Designing a nanobody against xylose isomerase

The nanobody covers a patch of helices and loops on a bacterial xylose isomerase, where acidic side chains lie among small nonpolar ones, with a tyrosine and a lysine to one side. All the structures and binding outcomes here come from computation, not from measurement.

Target: MHYPPIPDPLKIAEMNAKLGKHDLSISAHGVQSFTKDHQKNKAFFEFAKKAGIRNISANPENDSFESLNRLVAEYDIRIAIHNHGPGALYDAPLDALKAVAGFDKRIGFCADLGHYIRSGVDPVEVIYQLADRLYGVHLKDFAEQKKKTEGVIIGRGHLDVEGVFKALKKIGFPADGALSLEYEENPKDPMEDIRTCLNVAAEAAQRAARS

Starting nanobody: QVQLQESGGGLVQPGGSLRLSCAASGFDFEAFSMYWVRQAPEKGLEWVSTITTTGRFTYYKDSVKGRFTVSRDNAKNTLYLQMNSLKPEDAAQYYCAKSYPGRVRLPETDPEFLYRGQGTQVTVSS

Structure prediction before any mutation:
Amino acid sequence: MHYPPIPDPLKIAEMNAKLGKHDLSISAHGVQSFTKDHQKNKAFFEFAKKAGIRNISANPENDSFESLNRLVAEYDIRIAIHNHGPGALYDAPLDALKAVAGFDKRIGFCADLGHYIRSGVDPVEVIYQLADRLYGVHLKDFAEQKKKTEGVIIGRGHLDVEGVFKALKKIGFPADGALSLEYEENPKDPMEDIRTCLNVAAEAAQRAARS
Amino acid sequence: QVQLQESGGGLVQPGGSLRLSCAASGFDFEAFSMYWVRQAPEKGLEWVSTITTTGRFTYYKDSVKGRFTVSRDNAKNTLYLQMNSLKPEDAAQYYCAKSYPGRVRLPETDPEFLYRGQGTQVTVSS
């Protein structure tokens, strides 16, 4: 019954690999957009409930939040807004939290850790900053802390993978939160690299669980 | 409530060494990247070094690379700067600093927006 505070990344990665070939393809094409149209929004929440989706990755329009505020409570499903969304509001964790502070706590964020690496920001610090409303994390790593740089196997660049899992444990990241691997390199034969990433994540999570 | 207390400054000859310490309290130290910044007389505030939340990654201004080493002890809520091969241009007031919650800017371009302590003076004289 007790799922550990740090999600088992091998189980999460295997589950994401089963759902996540489909979910990773959907994520690569973008996240769910929501508008002021409550009936369209509700239809997507119905789909999400049937699909067992607990956290909807989203880039909502600014006028959608009255609708989303009702729907997250009605369906008991979280929204995880991507921090690289429109404008500076979602790129600054404190401002993002302030913007949603008046809404249901199920309206929260997904941290794209690769975005913060390319912005020269410690991704682990961002996890701590978003603690109260963090419902999703995308694991990505890059060779350099700059806008143009190449993706690498996680742990071989600037992503402190063990630090990520320690932070997730400390903040009480939900056991059913969305944790996913994004790897878009080596298009001819990515599967060995993906397995290496999964092994790195599993080892880091095990070390973080012991601390 | 947030307190950053620097110490370890002093007078040294060129080529000498100093070790600065910063005692932190009033916040969850391990949840923040930490910074050293400095200010020479009649100059602006200058970023010197960054260390990530776990200490795994460190970054330095080019002019101090190889001479300065930043480290942290999260169990003791303490930040350190080991300064070797000191030069006259290193003379400055040195500040321990942390980000504010919600800041995603690079400290090397916006060091004045960091929360910093009172500082400790480093003087290098021949």
């Amino acid at each position: 019954m007790h799922y550990p505070p740090i999600p088992d990344p091998l189980k999460i990665a295997e589950m994401n690999a089963k759902l996540g070939k489909h979910d990773l393809s959907i994520s690569a094409h973008g996240v769910q957009s929501f508008t002021k149209d409550h009936q369209k929004n509700k239809a997507f929440f119905e789909f999400a409930k049937k699909a067992g989706i607990r956290n909807i990755s989203a880039n909502p329009e600014n006028d959608s939040f009255e609708s989303l505020n009702r729907l997250v409570a009605e369906y008991d499903i979280r929204i995880a807004i991507h921090n690289h969304g429109p404008g500076a509001l979602y790129d600054a964790p404190l401002d993002a939290l302030k913007a949603v502070a008046g809404f249901d706590k199920r309206i929260g964020f997904c941290a794209d850790l690769g975005h913060y690496i390319r912005s020269g920001v410690d991704p682990v610090e961002v996890i701590y900053q978003l603690a109260d409303r963090l419902y999703g994390v995308h694991l990505k790593d890059f060779a350099e802390q700059k806008k143009k740089t190449e993706g690498v196997i996680i742990g071989r660049g600037h992503l402190d993978v063990e630090g990520v899992f320690k932070a997730l444990k400390k903040i009480g990241f939900p056991a059913d939160g969305a944790l996913s691997l994004e790897y878009e390199e080596n298009p001819k034969d990515p599967m060995e690299d993906i397995r290496t990433c999964l092994n790195v994540a599993a080892e880091a999570a095990q070390r973080a669980a012991r601390s | 409530q947030v307190q950053l207390q620097e110490s370890g400054g002093g007078l040294v000859q060129p080529g000498g060494s100093l070790r600065l310490s910063c005692a932190a309290s009033g916040f969850d130290f391990e949840a923040f990247s930490m910074y050293w910044v400095r200010q020479a007389p009649e100059k602006g505030l200058e970023w010197v070094s960054t260390i990530t939340t776990t200490g795994r990654f460190t970054y330095y201004k080019d002019s101090v690379k190889g001479r300065f080493t930043v480290s942290r002890d999260n169990a003791k809520n303490t930040l350190y700067l080991q300064m070797n091969s000191l030069k006259p241009e290193d003379a400055a007031q040195y500040y321990c600093a942390k980000s504010y919650p919600g800041r995603v800017r690079l400290p090397e371009t916006d060091p004045e927006f960091l929360y910093r302590g009172q500082g400790t003076q480093v003087t290098v004289s021949s």

Numbering is sequential along each chain and follows no antibody scheme. Every mutation is in the nanobody, and each mutant is built from and compared with the baseline, the best design so far.

Mutant 1. Problem: Tyr59 in CDR2 packs against and hydrogen-bonds to target Gln145 and His158, while Pro101 in CDR3 grazes target Leu94. What follows from changing tyrosine 59 to threonine and proline 101 to phenylalanine? Solution: The mutant is far less likely to bind, by the model, and is dropped. It has no reliable pose. Threonine may be too short or phenylalanine too bulky.

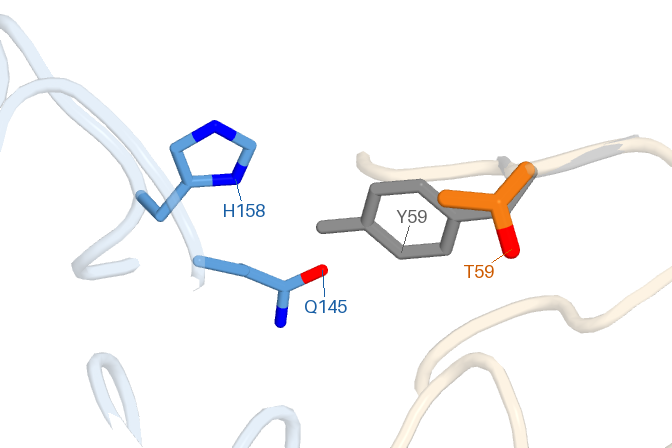
Tyrosine 59 to threonine, overlaid on the baseline pose, with the old side chain gray, the new one orange, and target Gln145 and His158 blue. Only one of the repeated predictions is pictured each time, with dashes for its possible hydrogen bonds; some don't hold up in repeat predictions, and the text doesn't count them.

Mutant 2. Problem: Arg56 in CDR2 forms a salt bridge with target Asp160, and Tyr59 bonds to target Gln145 and His158. What about arginine 56 to asparagine with tyrosine 59 to phenylalanine? Solution: The model makes binding far less likely, so the baseline stands. No dependable pose emerges, perhaps because a positive charge and a hydroxyl disappear together from a polar contact.

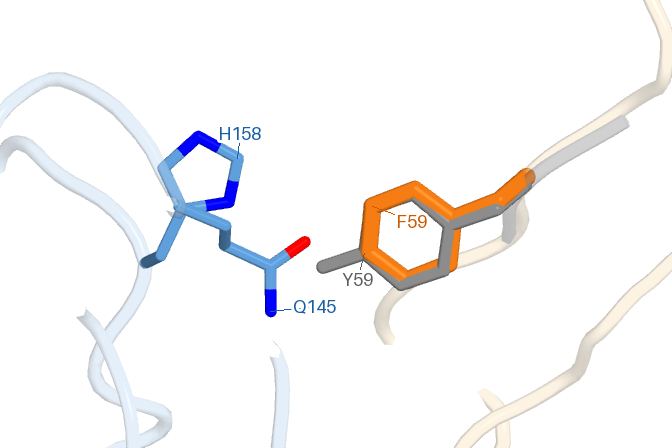
Tyrosine 59 to phenylalanine, beside target Gln145 and His158.

Mutant 3. Problem: In CDR1, Asp28 pairs with target Lys170, and Ala31 rests on target Tyr128. How do aspartate 28 to tyrosine and alanine 31 to lysine fare? Solution: Binding is predicted to be much less likely, and neither is kept. The nanobody's placement is uncertain. Removing an acid and adding a base near target Lys170 could turn attraction into repulsion.

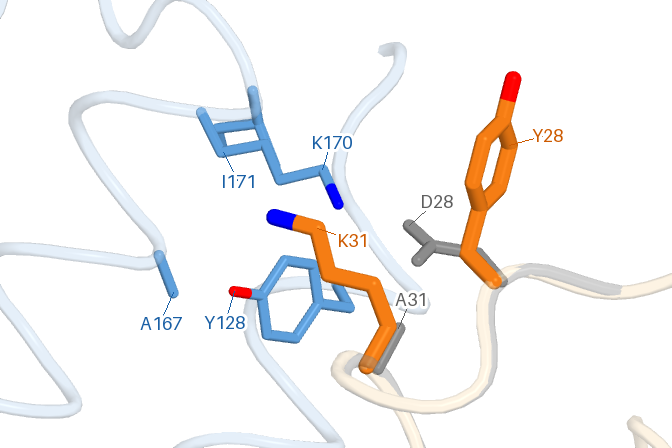
Aspartate 28 to tyrosine and alanine 31 to lysine, overlaid on the baseline pose near target Tyr128 and Lys170.

Mutant 4. Problem: Ala31 rests on target Tyr128, and Arg103 in CDR3 has no lasting contact. What about alanine 31 to tyrosine with arginine 103 to tyrosine? Solution: By the model, this mutant is more likely to bind, and it becomes the baseline. Tyr31 lies against target Tyr128 and Lys170, Asp28 loses its salt bridge, and Tyr103 finds no steady partner. The ring's broader packing at 31 plausibly helps, although neither mutation is tested alone.

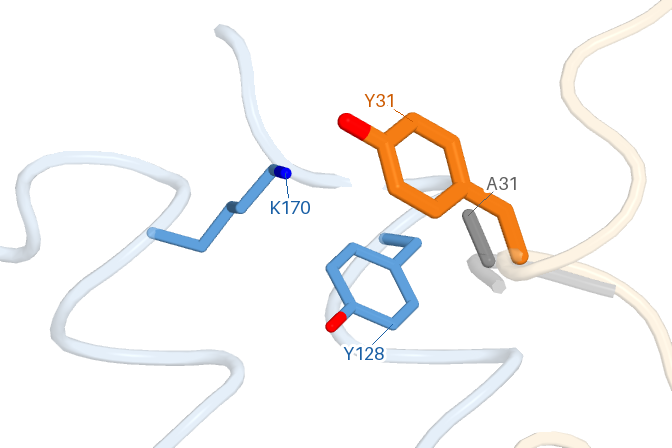
Alanine 31 to tyrosine, beside target Tyr128 and Lys170.

Mutant 5. Problem: Thr54 in CDR2 hydrogen-bonds to target Asp160, and Gly102 in CDR3 skims target Ala92, Pro93, Leu94 and Gln129. What do threonine 54 to serine and glycine 102 to asparagine do? Solution: They make binding far less likely in the model and are discarded. No trustworthy pose results. Serine keeps a hydroxyl, so suspicion falls on position 102, which may need glycine's smallness or flexibility.

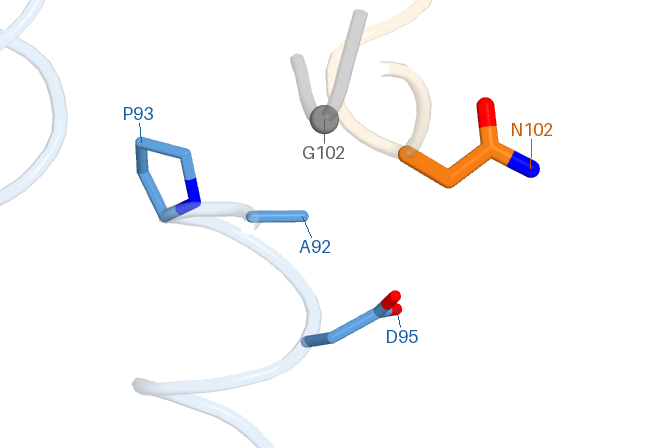
Glycine 102 to asparagine, overlaid on the baseline pose near target Ala92, Pro93 and Asp95.

Mutant 6. Problem: Tyr31 lies against target Tyr128 and Lys170, while Phe113 in CDR3 has no regular partner. What comes of tyrosine 31 to proline and phenylalanine 113 to tyrosine? Solution: Modelled binding is less likely, and the baseline stays. The pose changes, Pro31 meets only target Tyr128, and Tyr113 remains unengaged. Losing the ring at 31 or constraining its backbone may be responsible.

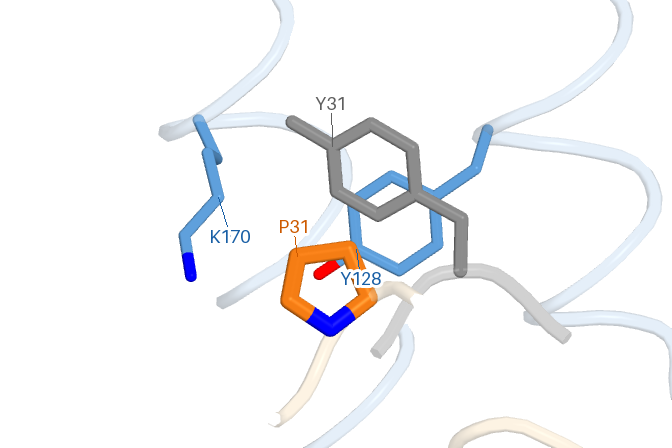
Tyrosine 31 to proline, beside target Tyr128 and Lys170.

Mutant 7. Problem: Ser33 in CDR1 hydrogen-bonds to target Glu125 through side chain and backbone, and Phe57 in CDR2 covers the target loop from Gly157 to Asp160. How about serine 33 to arginine with phenylalanine 57 to tyrosine? Solution: The model rates this mutant far less likely to bind, and it is set aside. Its pose is unresolved. Arginine complements the acidic surface in charge but may not fit where serine sits.

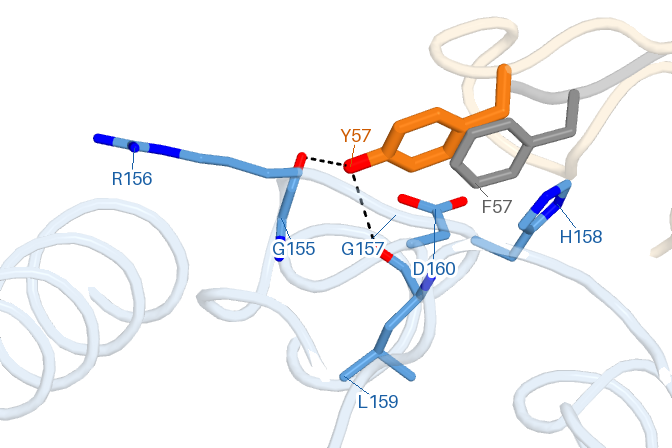
Phenylalanine 57 to tyrosine, beside target Gly155 through Asp160.

Mutant 8. Problem: Phe32 in CDR1 brushes target Glu125 and Gln129, and Thr54 bonds to target Asp160. What happens with phenylalanine 32 to asparagine and threonine 54 to histidine? Solution: Predicted binding is about as likely as before, so the baseline holds. Asn32 brushes target Glu125. His54 hydrogen-bonds to target Tyr128 and packs against it, Gly163 and Lys166, while nanobody Glu30 loses its salt bridge to target Lys170. Gains and losses may cancel.

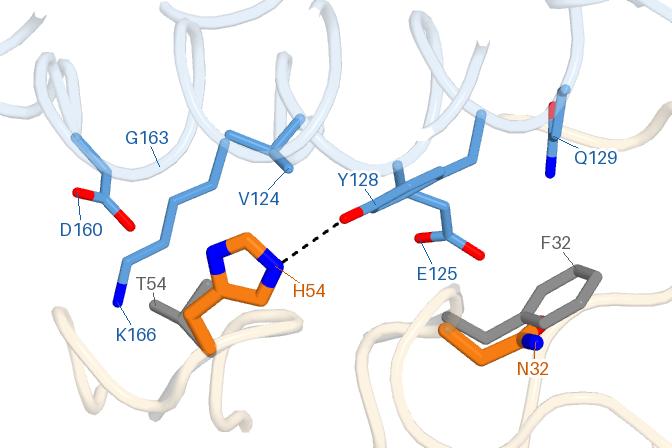
Phenylalanine 32 to asparagine and threonine 54 to histidine, near target Glu125, Tyr128, Asp160, Gly163 and Lys166.

Mutant 9. Problem: Tyr31 contacts target Tyr128 and Lys170, and Thr109 in CDR3 touches nothing consistently. What if tyrosine 31 to proline comes with threonine 109 to serine? Solution: The mutant is less likely to bind, by the model, and is not kept. Pro31 reaches both target residues, but in an altered pose, and Ser109 stays free. Merely touching the same partners apparently cannot replace tyrosine.

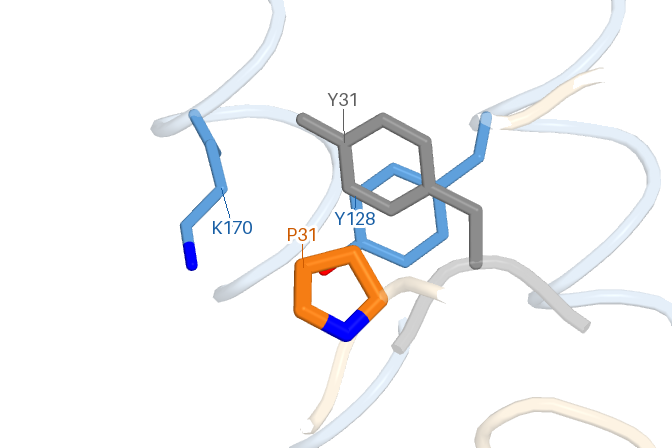
Tyrosine 31 to proline, with target Tyr128 and Lys170.

Mutant 10. Problem: In CDR3, Pro107 grazes target Gly120, and Asp110 has no stable contact. What do proline 107 to serine and aspartate 110 to asparagine bring? Solution: The model finds binding more likely, and both enter the baseline. Neither new residue holds the target, but Tyr103 gains packing against target Asp91 and Tyr116. Tyr59 trades target His158 for a hydrogen bond to Gln145, and Leu106 leaves target Ser119. The benefit may be indirect, from a freer loop with less negative charge near an acidic surface.

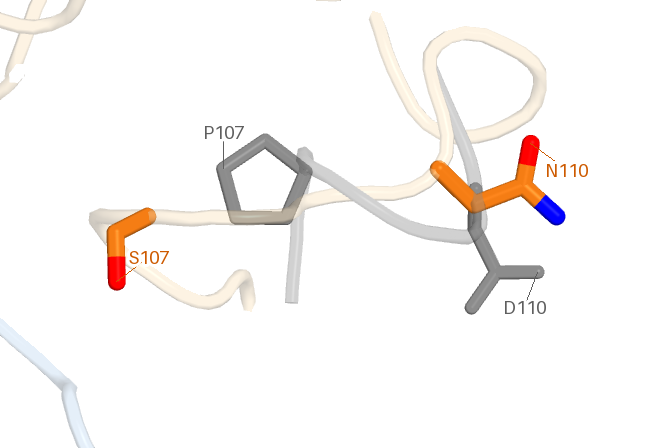
Proline 107 to serine and aspartate 110 to asparagine, with the old nanobody overlaid on the new pose and no target residue close enough to draw.

Mutant 11. Problem: Phe32 brushes target Glu125, while Leu106 in CDR3 lies along target Gly120, Val121 and Asp122, bonding backbone to backbone with Gly120. What about phenylalanine 32 to histidine and leucine 106 to serine? Solution: The computed likelihood of binding hardly moves, and the baseline remains. His32 hydrogen-bonds to target Glu125, but Ser106 retains only packing on target Gly120. Tyr59 regains target His158, Glu30 loses its bridge to target Lys170, and Tyr103 leaves target Tyr116 and Val121. New hydrogen bonds seem to offset the losses.

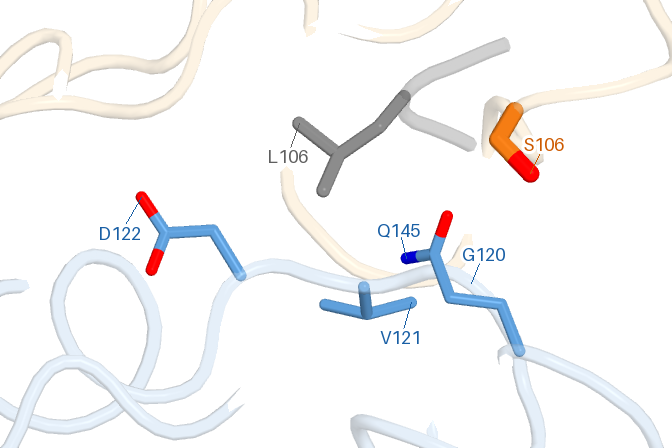
Leucine 106 to serine, beside target Gly120, Val121, Asp122 and Gln145.

Mutant 12. Problem: Thr54 hydrogen-bonds to target Asp160, and Arg56 leans on the same residue. How do threonine 54 to glycine and arginine 56 to lysine fare? Solution: Binding becomes more likely, by the model, and this mutant is the new baseline. Gly54 only grazes target Asp160, and Lys56 packs against it. These contacts do not explain the gain.

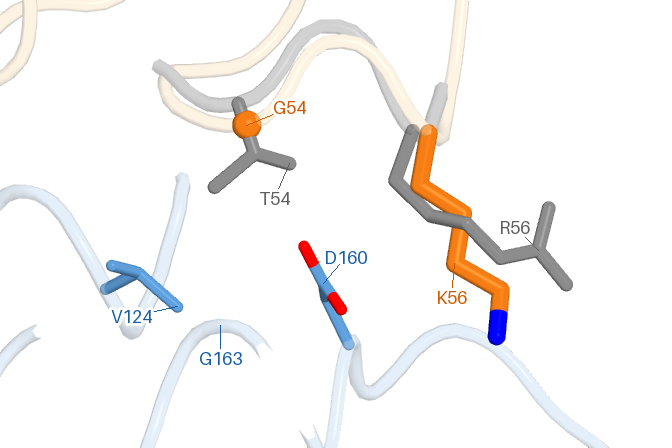
Threonine 54 to glycine and arginine 56 to lysine, near target Val124, Asp160 and Gly163.

Mutant 13. Problem: Thr53 in CDR2 bonds to target Asp122 through backbone and side chain and rests on target Glu125, while Gly54 grazes target Asp160. What follows from threonine 53 to arginine and glycine 54 to arginine? Solution: The pair is far less likely to bind in the model and is dropped. No credible pose appears. Long side chains probably disrupt the close hydrogen bonding despite their favorable charge.

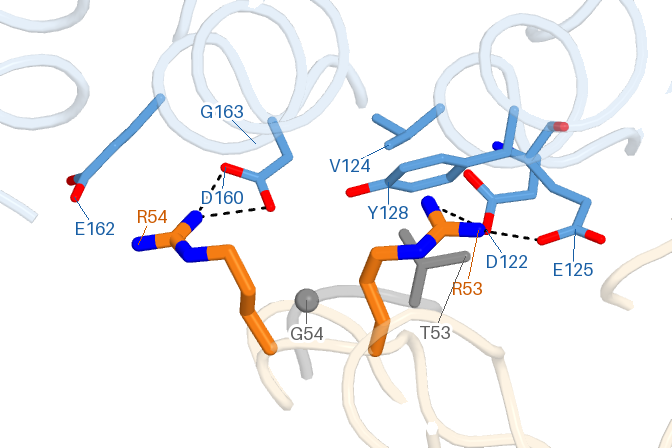
Threonine 53 to arginine and glycine 54 to arginine, near target Asp122, Glu125, Tyr128 and Asp160.

Mutant 14. Problem: In CDR3, Ser99 hydrogen-bonds to target Glu125, and Pro101 now sits against target Leu94. What do serine 99 to histidine and proline 101 to methionine do? Solution: The predicted chance of binding falls steeply, leaving the baseline unchanged. The pose is uncertain. Histidine may crowd the glutamate, and losing proline may reshape the loop.

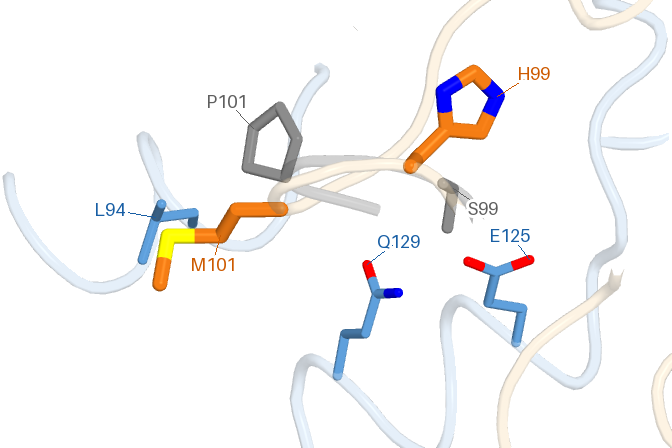
Serine 99 to histidine and proline 101 to methionine, overlaid on the baseline pose near target Leu94, Glu125 and Gln129.

Mutant 15. Problem: Ser33 bonds to target Asp122 and Glu125, and Thr53 bonds to the first and rests on the second. What about serine 33 to arginine with threonine 53 to asparagine? Solution: By the model, binding is far less likely, and neither is retained. No convincing placement is found, plausibly because both small hydroxyl partners of these acids are replaced.

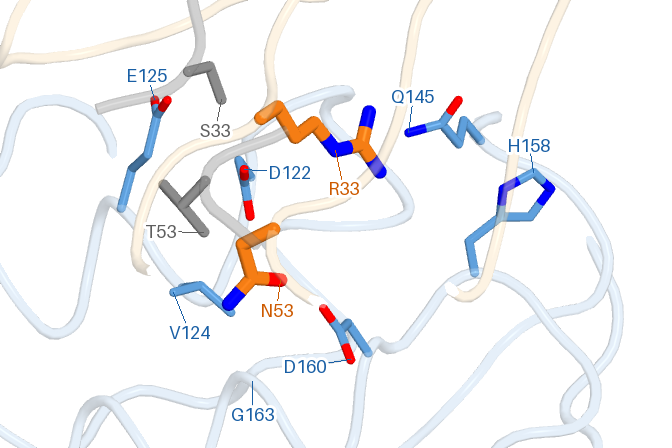
Serine 33 to arginine and threonine 53 to asparagine, near target Asp122, Val124 and Glu125.

Mutant 16. Problem: Ser33 bonds to target Asp122 and Glu125, while Arg105 in CDR3 skims target Ser119 and Gly120. How do serine 33 to glutamine and arginine 105 to threonine fare? Solution: This mutant is much less likely to bind, the model says, and the baseline stays. Its pose is unreliable. Glutamine can hydrogen-bond but may be too long, and the lost charge at 105 could also matter.

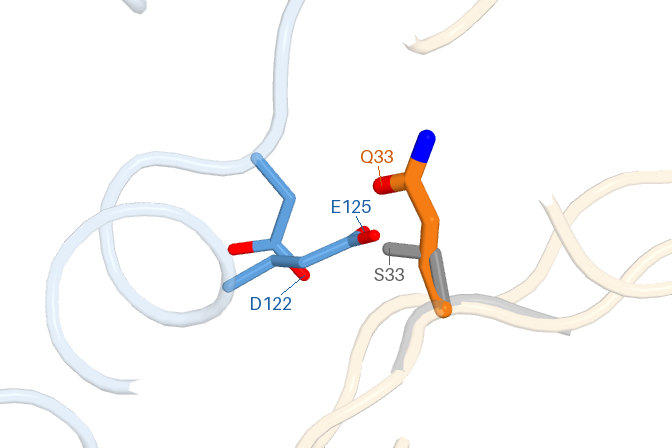
Serine 33 to glutamine, overlaid on the baseline pose near target Asp122 and Glu125.

Mutant 17. Problem: Asp28 now has no steady partner, and Tyr31 lies against target Tyr128 and Lys170. What comes of aspartate 28 to asparagine and tyrosine 31 to isoleucine? Solution: The model judges binding less likely, so both are discarded. Asn28 grazes target Lys170, Ile31 meets only target Tyr128, and Thr53 loses its side-chain bond to target Asp122. A branched side chain seems a poor substitute for the long, flat ring.

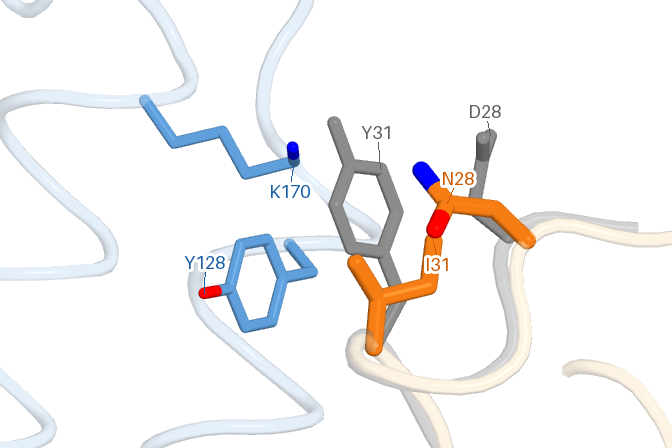
Aspartate 28 to asparagine and tyrosine 31 to isoleucine, beside target Tyr128 and Lys170.

The best design is mutant 12, which also carries the mutations of mutants 4 and 10. By the model, it is far more likely to bind than the starting nanobody, and its interface is confidently predicted.

Final nanobody: QVQLQESGGGLVQPGGSLRLSCAASGFDFEYFSMYWVRQAPEKGLEWVSTITTGGKFTYYKDSVKGRFTVSRDNAKNTLYLQMNSLKPEDAAQYYCAKSYPGYVRLSETNPEFLYRGQGTQVTVSS

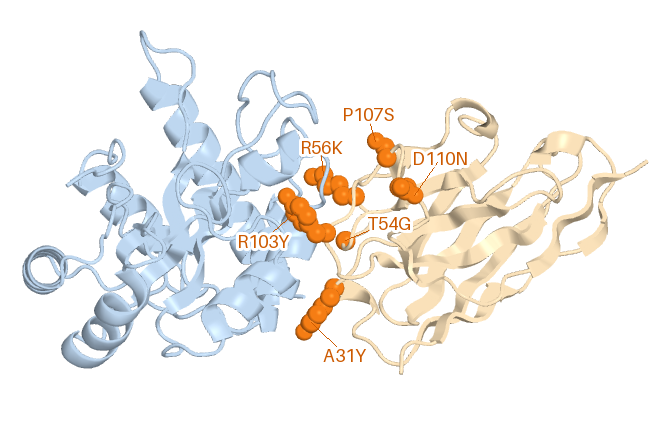
The final complex, with the target pale blue, the nanobody pale orange, and side chains that differ from the start as orange spheres.

What, then, does this target want? The predictions favor small hydroxyl side chains at nanobody positions 33, 53 and 99, hydrogen-bonded to the acidic pair of target Asp122 and Glu125. Around them they favor rings: Tyr31 on target Tyr128 and Lys170, Phe57 on target His158 through Asp160, Tyr59 at target Gln145, and Tyr103 across target Asp91 through Pro93, Tyr116, Val121 and Val126. Pro101 on target Leu94 and Leu106 along target Gly120 through Asp122 add packing, while Glu30 and Lys56 face opposite charges at target Lys170 and Asp160.

The predictions also favor glycine at 54 together with Lys56, and serine at 107 together with Asn110. They argue against larger side chains at 33, 53 and 99, even positively charged ones, and against giving up tyrosine at 31. Because the mutations come in pairs, each preference at a single position remains an inference.